Antibody Fv designs against diacylglycerol kinase theta

The target is the Ras-associating domain of human diacylglycerol kinase theta.

Target sequence: AQEVLKIYPGWLKVGVAYVSVRVTPKSTARSVVLEVLPLLGRQAESPESFQLVEVAMGCRHVQRTMLMDEQPLLDRLQDIRQMSVRQVSQTRFYVAESRD

Starting Fv, numbered sequentially along each chain: VH: QVQLVQSGAEVKKPGSSVKVSCKASGYTFDNHSISWVRQAPGQGLEYLGYIYPDIGYTNYNDKFKGRVTITADKSTSTAYMELSSLRSEDTAVYYCARQIFSPPKGGIDVWGQGTMVTVSS VL: DVVMTQSPLSLPVTLGQPASISCRSSQSLTRSNGQKFLYWFQQRPGQSPRRLIYKGSNRDSGVPDRFSGSGSGTDFTLKISRVEAEDVGVYYCMQSLRLPYTFGQGTKLEIK

Predicted starting complex, target first:
């Protein structure tokens, strides 16, 4: 099984709404960062400086989750779908600068 | 224990190619990058590039202008570095090293024993 | 490329005395989150490099506490509080903020 996932650059690249990445059962947060950085012209920066962030729009709050590098993305998408189909459409994945 | 074991010394003529192997053990090979660094006799360290074996992603130092190719064979946990169009200036010890993108430490942590490549006419 | 400049390049030291090695980068190695993308390596004669310090100031596992790293931004220092005979070798700083990773020229530490 494979899916196309939209990855949002946020402020990392102005003028680009998102880039699309093919995710497989082996795709992790780390592997997606590695694939996305060249698409944003950031291939000269160390990938260590970036991480994948899940942003979920709730009724009252925006929830940000810093994904562990090893997080399988198809598994995470399945978890979100089990909460609700509506939640999938209200969740976005961003590449952002890492925090300690 | 994490260990990187490289192939033996090579003597090459100018214009030829060399391929150095680096066999990894003691960790999950697919999940960490292997980088290559060289050291000419009596000189400092120079970074060539890396491969992230899981997806085969590579990043190369532009200085080598496409002369370097880094590959990995996940089934044997082995990375390879091939340098083509050899010149006498390419005479160096070539190291493979594990490159970490994950916190807390990052950077390069474990080095192979080095492979001497001598380019002489 | 980020240029890394070490000084001194040659460092003769009397046994038991302190040693200090400077490393300067052409751009800041400290990101806004405080992380310092600076590493120190020791290469003993005839051996592969060994990591001593990661992320500016953190000693790696098994590294004696006489080694310490400090600094931020563009200026970093490796100190050895009491030099021992086994400390002979070449010391390199490395930056990992940008690719390609780059190294200082090396500082050869010798016992005089």
């Amino acid at each position: 099984a494979q899916e196309v996932l939209k990855i949002y650059p946020g402020w990392l690249k102005v003028g680009v709404a998102y880039v699309s990445v093919r995710v497989t059962p082996k795709s992790t947060a780390r592997s997606v960062v590695l694939e996305v950085l060249p698409l944003l012209g950031r291939q000269a920066e160390s990938p260590e400086s970036f991480q994948l962030v899940e942003v979920a729009m709730g009724c009252r709050h925006v929830q940000r989750t810093m994904l562990m590098d090893e997080q399988p993305l198809l598994d995470r998408l399945q978890d979100i779908r089990q909460m609700s189909v509506r939640q999938v459409s209200q969740t976005r994945f961003y590449v952002a600068e890492s925090r300690d | 224990q994490v260990q990187l074991v490289q192939s033996g010394a090579e003597v090459k003529k100018p214009g030829s190619s060399v391929k150095v192997s680096c066999k990894a053990s003691g960790y999950t090979f697919d999940n960490h990058s292997i980088s290559w660094v060289r050291q000419a006799p009596g000189q400092g360290l120079e970074y060539l590039g890396y491969i992230y074996p899981d997806i085969g992603y590579t990043n190369y130092n532009d200085k080598f202008k496409g002369r370097v190719t880094i590959t990995a064979d996940k089934s044997t946990s082995t990375a390879y570095m091939e340098l083509s169009s050899l010149r006498s200036e390419d005479t160096a010890v070539y190291y493979c090293a594990r490159q970490i993108f994950s916190p807390p430490k990052g950077g390069i942590d474990v080095w192979g024993q080095g492979t001497m490549v001598t380019v002489s006419s | 490329d980020v240029v890394m400049t070490q000084s001194p390049l040659s460092l003769p030291v009397t046994l038991g005395q302190p040693a200090s090695i400077s490393c300067r980068s052409s751009q800041s190695l400290t990101r806004s989150n405080g992380q310092k993308f600076l590493y120190w390596f020791q290469q003993r004669p005839g051996q592969s490099p060994r990591r001593l310090i990661y992320k500016g100031s953190n000693r790696d596992s098994g590294v004696p506490d006489r080694f310490s790293g400090s600094g931020s931004g563009t200026d970093f220092t490796l100190k050895i509080s009491r030099v021992e005979a086994e400390d002979v070798g070449v010391y390199y700083c490395m930056q990992s903020l940008r690719l390609p990773y780059t190294f200082g020229q090396g500082t050869k530490l010798e016992i005089k």

All structures and binding effects here are computed predictions that still need testing by experiment.

1. Light-chain N33R/L97G/R98K is computed to be neutral against the starting design, which remains the reference. In CDR-L1, Asn33 hydrogen-bonds to the backbone of target Ser98, whereas Arg33 rests against the like-charged target Arg99. In CDR-L3, Gly97 keeps the main-chain bond to target Ser46, which needs no side chain, and Lys98 loosens the contact with target Ala44. Light-chain Arg31 loses both salt bridges while light-chain Lys55 gains one to target Asp100, so gains may offset losses.

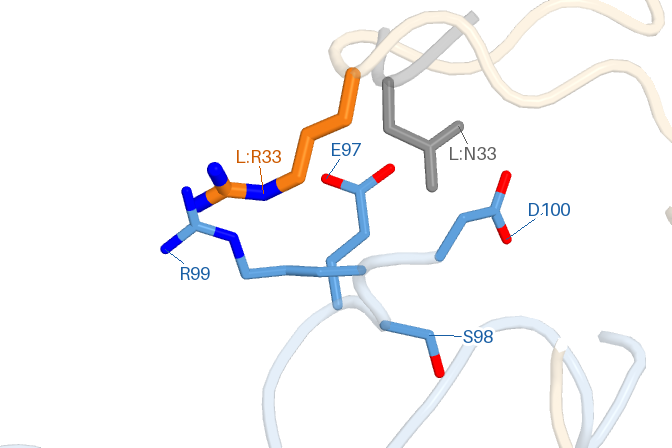
Light-chain N33R beside target Ser98 and Arg99, with the old side chain gray, the new one orange and target residues blue. These views use one predicted model apiece and draw its polar contacts as dashes; only those that persist from model to model count as bonds in the text.

2. Heavy-chain F101E with light-chain R31N/S32I is computed to be unfavorable. The CDR-H3 Phe101 ring lies against target Arg30, Leu34, Pro47 and Glu48, while glutamate offers only a backbone hydrogen bond to Arg30. Light-chain Asn31 trades salt bridges with target Glu45 and Glu97 for a bond to the target Ser98 backbone. Lost packing and charge pairing probably outweigh the new contacts between light-chain Ile32 and target Glu97.

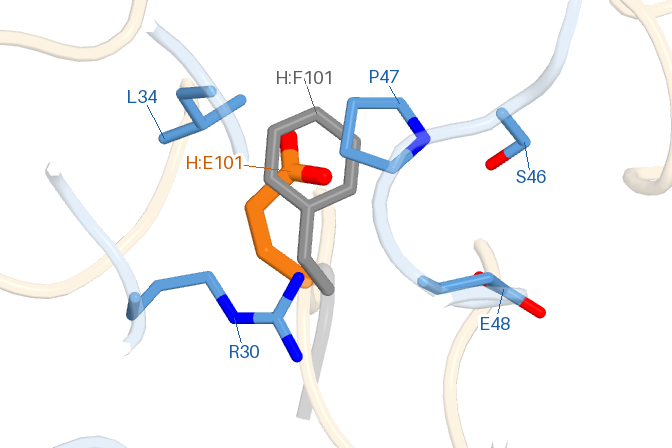
Heavy-chain F101E among target Arg30, Leu34, Pro47 and Glu48.

3. The single swap light-chain Q35R is computed to be favorable and becomes the reference. In CDR-L1, Gln35 makes a hydrogen bond to target Asp100. Arginine instead packs against that aspartate, forms a salt bridge with it and also hydrogen-bonds to the backbone of target Glu48. Its length and positive charge plausibly suit this acidic patch, at least in this background.

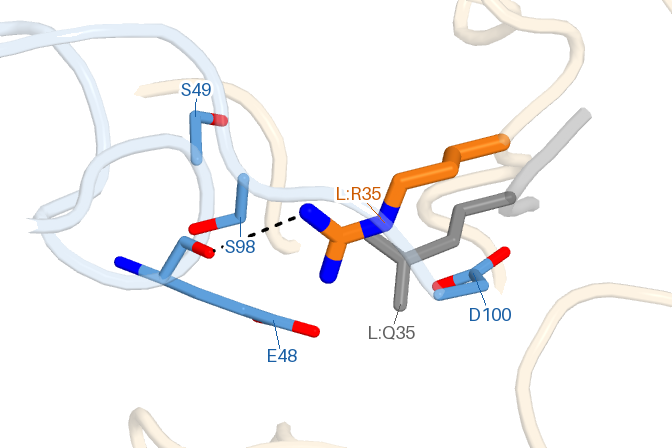
Light-chain Q35R with target Glu48, Ser49, Ser98 and Asp100.

4. For heavy-chain I55N/Y57V, the computed effect is negligible, and neither swap is kept. In CDR-H2, Asn55 replaces isoleucine's packing on target Ser31 and Glu35 with a hydrogen bond to the Ser31 backbone. Val57 still meets target Leu34 but touches Glu35 instead of Pro38. This helical face of the target seems to accept either arrangement.

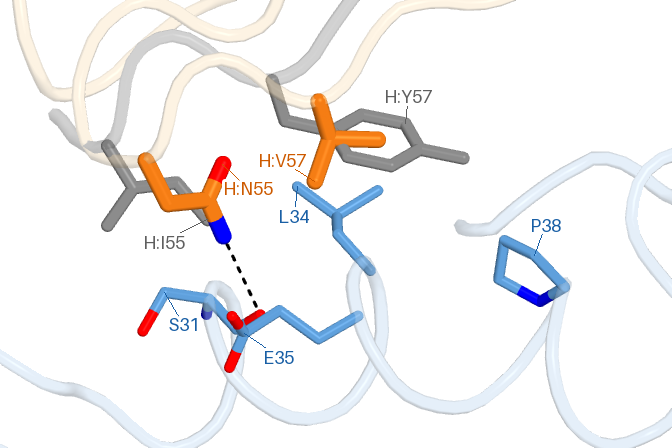
Heavy-chain I55N/Y57V against target Ser31, Leu34, Glu35 and Pro38.

5. Pairing heavy-chain N31H with light-chain R35Q is computed to be neutral, so the reference stands. Heavy-chain His31 in CDR-H1 just reaches target Glu70, where asparagine has no lasting contact. Light-chain Gln35 gives up the salt bridge but still packs against target Asp100 and bonds to its backbone. Undoing variant 3 might be expected to cost something; the histidine or a new bond from light-chain Tyr101 to target Glu48 may compensate.

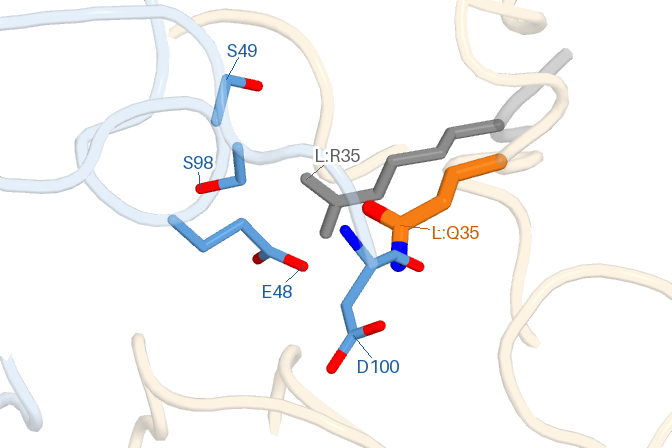
Light-chain R35Q near target Glu48 and Asp100.

6. Heavy-chain H32K leaves computed binding about the same and is not carried forward. Neither histidine nor lysine holds a steady target contact from this CDR-H1 position, which may explain the indifference. Elsewhere, target Glu48 exchanges a hydrogen bond with light-chain Tyr39 for one with light-chain Tyr101.

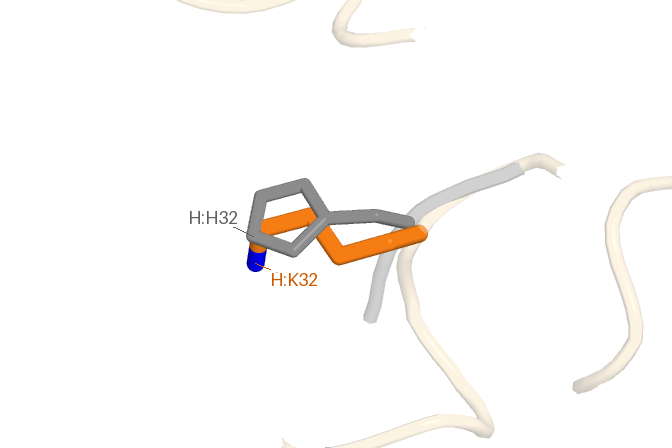
Heavy-chain H32K, with no target residue near enough to draw.

7. The variant carrying heavy-chain D54S/Y57V and light-chain S96Y is computed to be unfavorable. Heavy-chain position 54 only grazes the target with either residue, but Val57 now loses the contacts with target Leu34 and Pro38 altogether. Light-chain Tyr96 in CDR-L3 keeps its backbone bond to target Ser46, yet replaces serine's hydrogen bond to target Glu48 with packing. Light-chain Phe37 and Tyr39 also lose that glutamate, suggesting that the bulky ring disturbs its surroundings, though no swap is isolated.

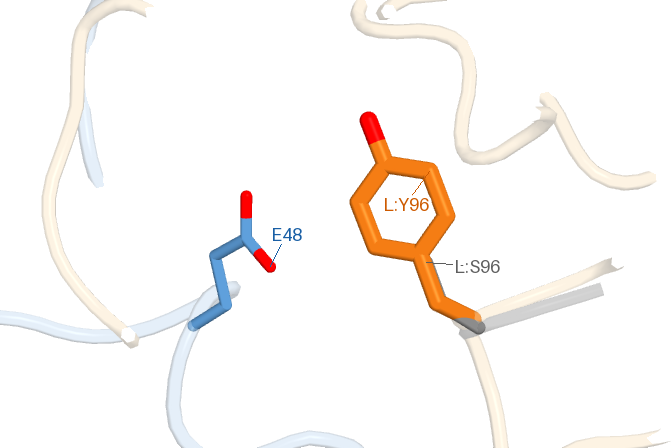
Light-chain S96Y next to target Glu48.

8. Heavy-chain Y50M plus light-chain R35Y/S96Y is computed to be strongly unfavorable. Heavy-chain Met50 drops tyrosine's faint contacts with target Leu34 and Pro47. Light-chain Tyr35 lies against target Arg99 and Asp100 and hydrogen-bonds to the latter, but cannot form a salt bridge. As in variant 7, light-chain positions 96 and 39 lose their hydrogen bonds to target Glu48. The repetition casts suspicion on S96Y without establishing its share.

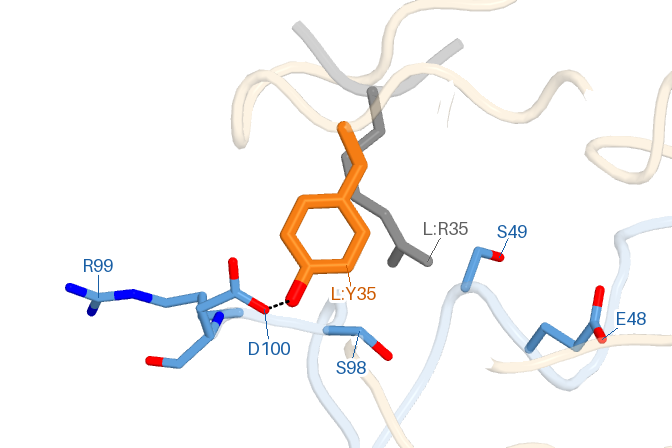
Light-chain R35Y with target Glu48, Arg99 and Asp100.

9. On its own, heavy-chain I55K is computed to be strongly unfavorable. Lysine gains a salt bridge to target Glu35 but gives up isoleucine's packing on target Ser31 and Glu35. Its neighbours change too: heavy-chain Tyr52 and Phe101 stop packing against target Arg30, and heavy-chain Tyr57 leaves target Pro38. Since asparagine is tolerated here in variant 4, the likely problem is a long, charged side chain unsettling the surrounding fit, more than the loss of hydrophobicity.

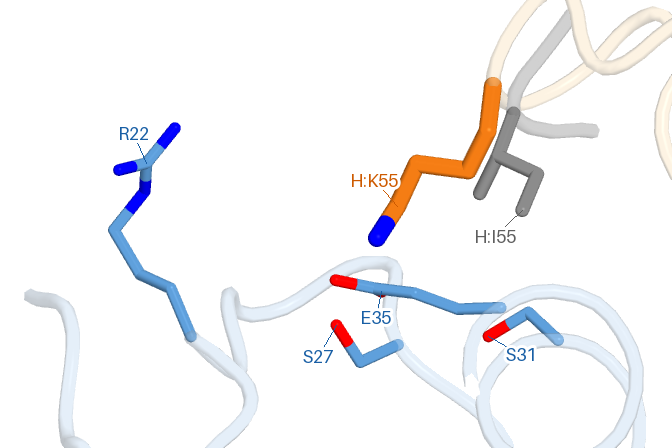
Heavy-chain I55K near target Ser31 and Glu35.

10. Heavy-chain G56S with light-chain R31K is computed to be slightly favorable, and both swaps enter the reference. Heavy-chain position 56 in CDR-H2 has no stable target contact before or after. Light-chain Lys31 preserves the salt bridges to target Glu45 and Glu97 while shedding arginine's contacts with target Ser49. The contacts do not explain the small gain.

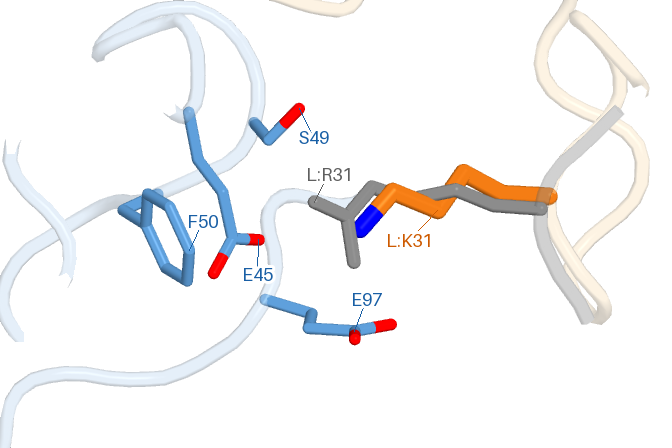
Light-chain R31K with target Glu45, Ser49 and Glu97.

11. For light-chain R35G/F37H/Y101K, the computed effect is strongly unfavorable. Gly35 has only a backbone bond to target Asp100 in place of arginine's contacts, and His37 scarcely reaches target Glu48 and Ser49, where phenylalanine packs. Lys101 in CDR-L3 keeps the bond to target Ser46 and adds a salt bridge to Glu48, but light-chain Lys55 and Tyr39 lose their bonds to that glutamate. The new charge pair may merely replace existing ones while packing thins.

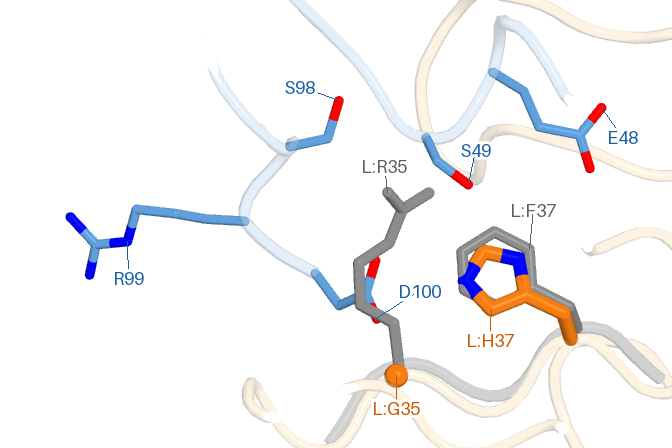
Light-chain R35G/F37H beside target Glu48, Ser49 and Asp100.

12. Combining heavy-chain N59Y with light-chain N33H/Y101N is computed to be strongly unfavorable. Heavy-chain position 59 stays in marginal contact with target Gln43. Light-chain His33 leans on target Arg99 instead of bonding to the Ser98 backbone, and the shorter light-chain Asn101 loses tyrosine's bond to target Ser46. Light-chain Lys31 also parts from target Glu45. These polar losses may add up, although variant 1 absorbs similar ones at light-chain positions 31 and 33.

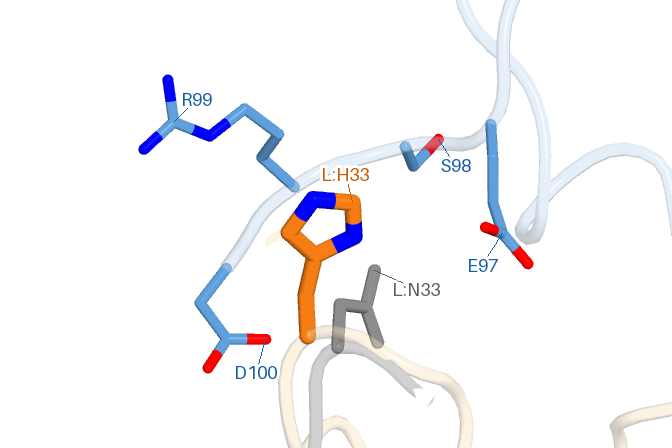
Light-chain N33H alongside target Ser98 and Arg99.

13. Heavy-chain F101K/P103L with light-chain L97T is computed to be strongly unfavorable. In the reference, heavy-chain Phe101 covers target Arg30, Pro47 and Glu48, heavy-chain Pro103 brushes target Arg99 and Asp100, and light-chain Leu97 pairs backbones with target Ser46. The variant cannot be placed reliably on the target, so its contacts are unknown. Losing the aromatic ring is a plausible cause shared with variant 2, but both include other swaps.

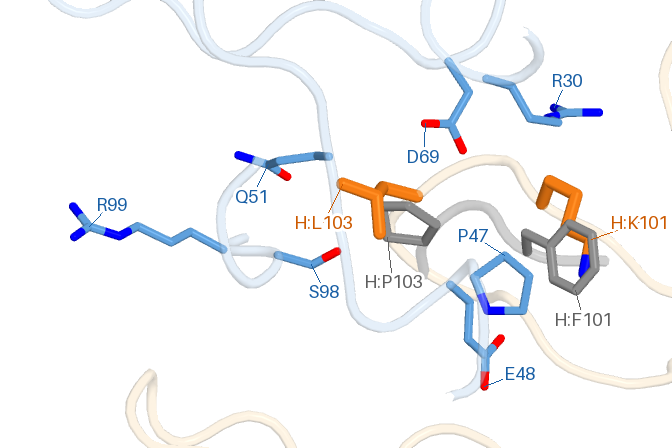
Heavy-chain F101K/P103L with target Arg30, Pro47, Glu48 and Arg99.

14. Together, heavy-chain N31R/Y57W and light-chain Y39H are computed to be unfavorable. Heavy-chain Arg31 turns a glancing contact with target Glu70 into a salt bridge, and Trp57 adds target Glu35 to the packing on Leu34 and Pro38. However, light-chain His39 loses tyrosine's hydrogen bond to target Glu48, which also loses light-chain Lys55 and heavy-chain Phe101. The additions apparently cannot repay several losses around that one glutamate.

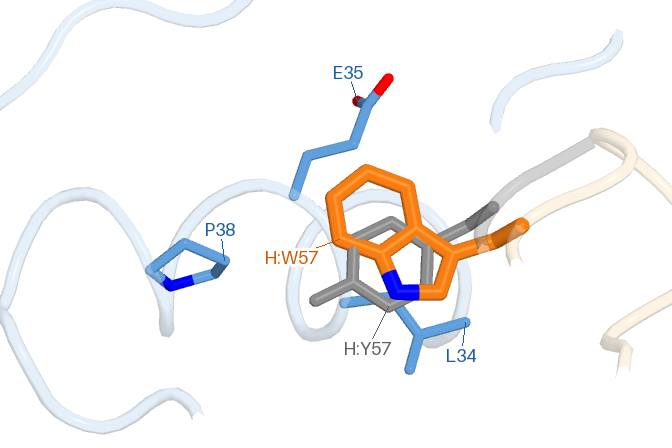
Heavy-chain Y57W against target Leu34, Glu35 and Pro38.

15. Light-chain K31R is computed to be neutral, so lysine stays. Both residues bridge target Glu45 and Glu97; arginine adds packing on target Ser49 but also approaches the like-charged target Arg42. Either cation seems to serve, which cautions against crediting the slight gain in variant 10 to lysine alone.

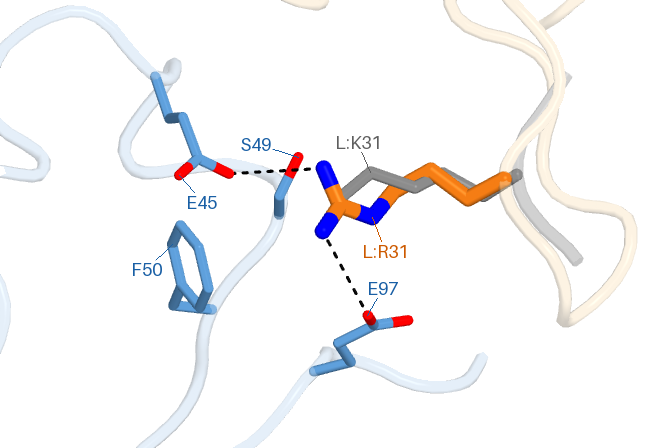
Light-chain K31R among target Glu45, Ser49 and Glu97.

16. The computed effect of light-chain R35H is unfavorable. Histidine still packs against target Asp100 and hydrogen-bonds to it, but lacks arginine's salt bridge, its bond to the target Glu48 backbone and its contact with target Ser98. A shorter, mostly uncharged ring probably spans this patch less well when the rest of the reference is unchanged.

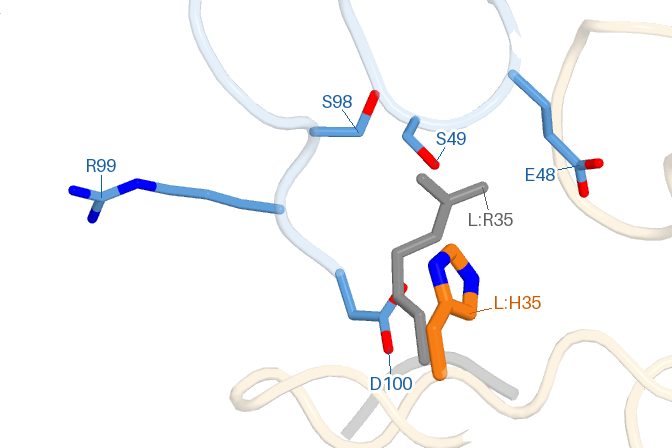
Light-chain R35H near target Glu48, Ser98 and Asp100.

17. Heavy-chain D54N/Q99N with light-chain R35N is computed to be favorable and becomes the reference. Heavy-chain Asn54 hydrogen-bonds to the backbone of target Lys26, which aspartate only skims, perhaps because an amide can donate a hydrogen bond. Heavy-chain position 99 in CDR-H3 has no steady contact either way. Light-chain Asn35 surrenders arginine's bonds and only grazes target Ser98 and Asp100. That salt bridge is therefore dispensable in this combination, though the gain cannot be assigned to one swap.

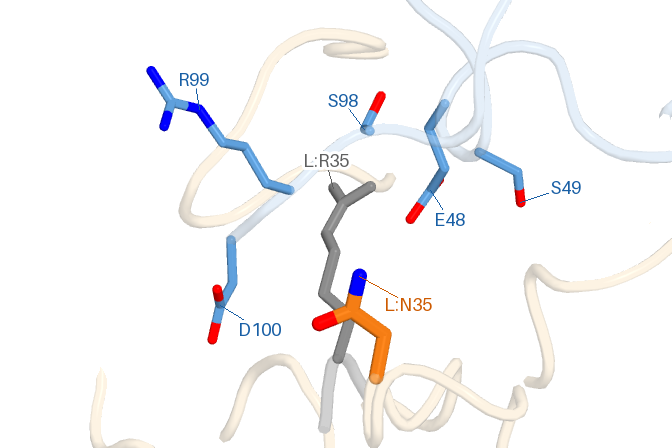
Light-chain R35N with target Glu48, Ser98 and Asp100.

Variant 17 is the best design overall. It is computed to be strongly favorable relative to the start, with a confidently predicted interface, and carries heavy-chain D54N/G56S/Q99N and light-chain R31K/Q35N.

Final sequence: VH: QVQLVQSGAEVKKPGSSVKVSCKASGYTFDNHSISWVRQAPGQGLEYLGYIYPNISYTNYNDKFKGRVTITADKSTSTAYMELSSLRSEDTAVYYCARNIFSPPKGGIDVWGQGTMVTVSS VL: DVVMTQSPLSLPVTLGQPASISCRSSQSLTKSNGNKFLYWFQQRPGQSPRRLIYKGSNRDSGVPDRFSGSGSGTDFTLKISRVEAEDVGVYYCMQSLRLPYTFGQGTKLEIK

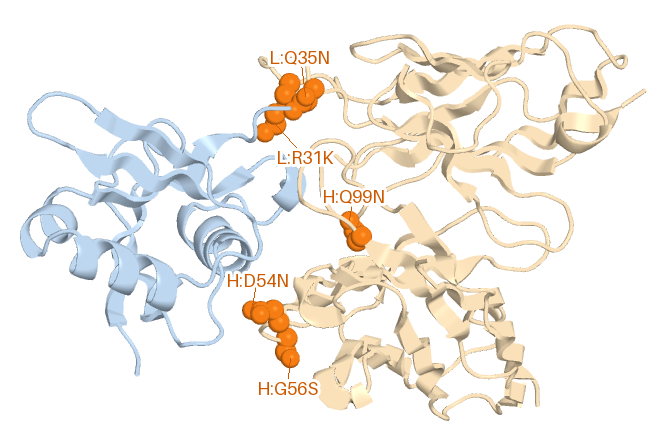
The whole final complex, with the target pale blue, the binder pale orange and side chains that differ from the start as orange spheres.

The predictions favor a binder that surrounds target Glu48 with a positive charge at light-chain 55, hydroxyl groups at light-chain 39 and 96, and aromatic rings at light-chain 37 and heavy-chain 101. Much of this evidence comes from combined swaps, so it supports the group better than any one member. Light-chain 97 and 99 hold target Ser46 and Ala44 through backbone bonds, while lysine or arginine at light-chain 31 pairs with target Glu45 and Glu97.

Along the target helix, the predictions favor retaining the packing of heavy-chain Tyr52 and Tyr57 and a compact, uncharged residue at heavy-chain 55, with an amide at heavy-chain 54 reaching the adjacent loop. At light-chain 35, arginine is favored among single swaps, while asparagine works alongside heavy-chain D54N/Q99N.

The clearest swaps to avoid are heavy-chain I55K and light-chain R35H, each computed to be unfavorable alone. More tentatively, the predictions disfavor a charge at heavy-chain 101, a bulky ring at light-chain 96 and replacement of light-chain Tyr101. They also disfavor buying a new salt bridge at the cost of helix packing or the network around target Glu48.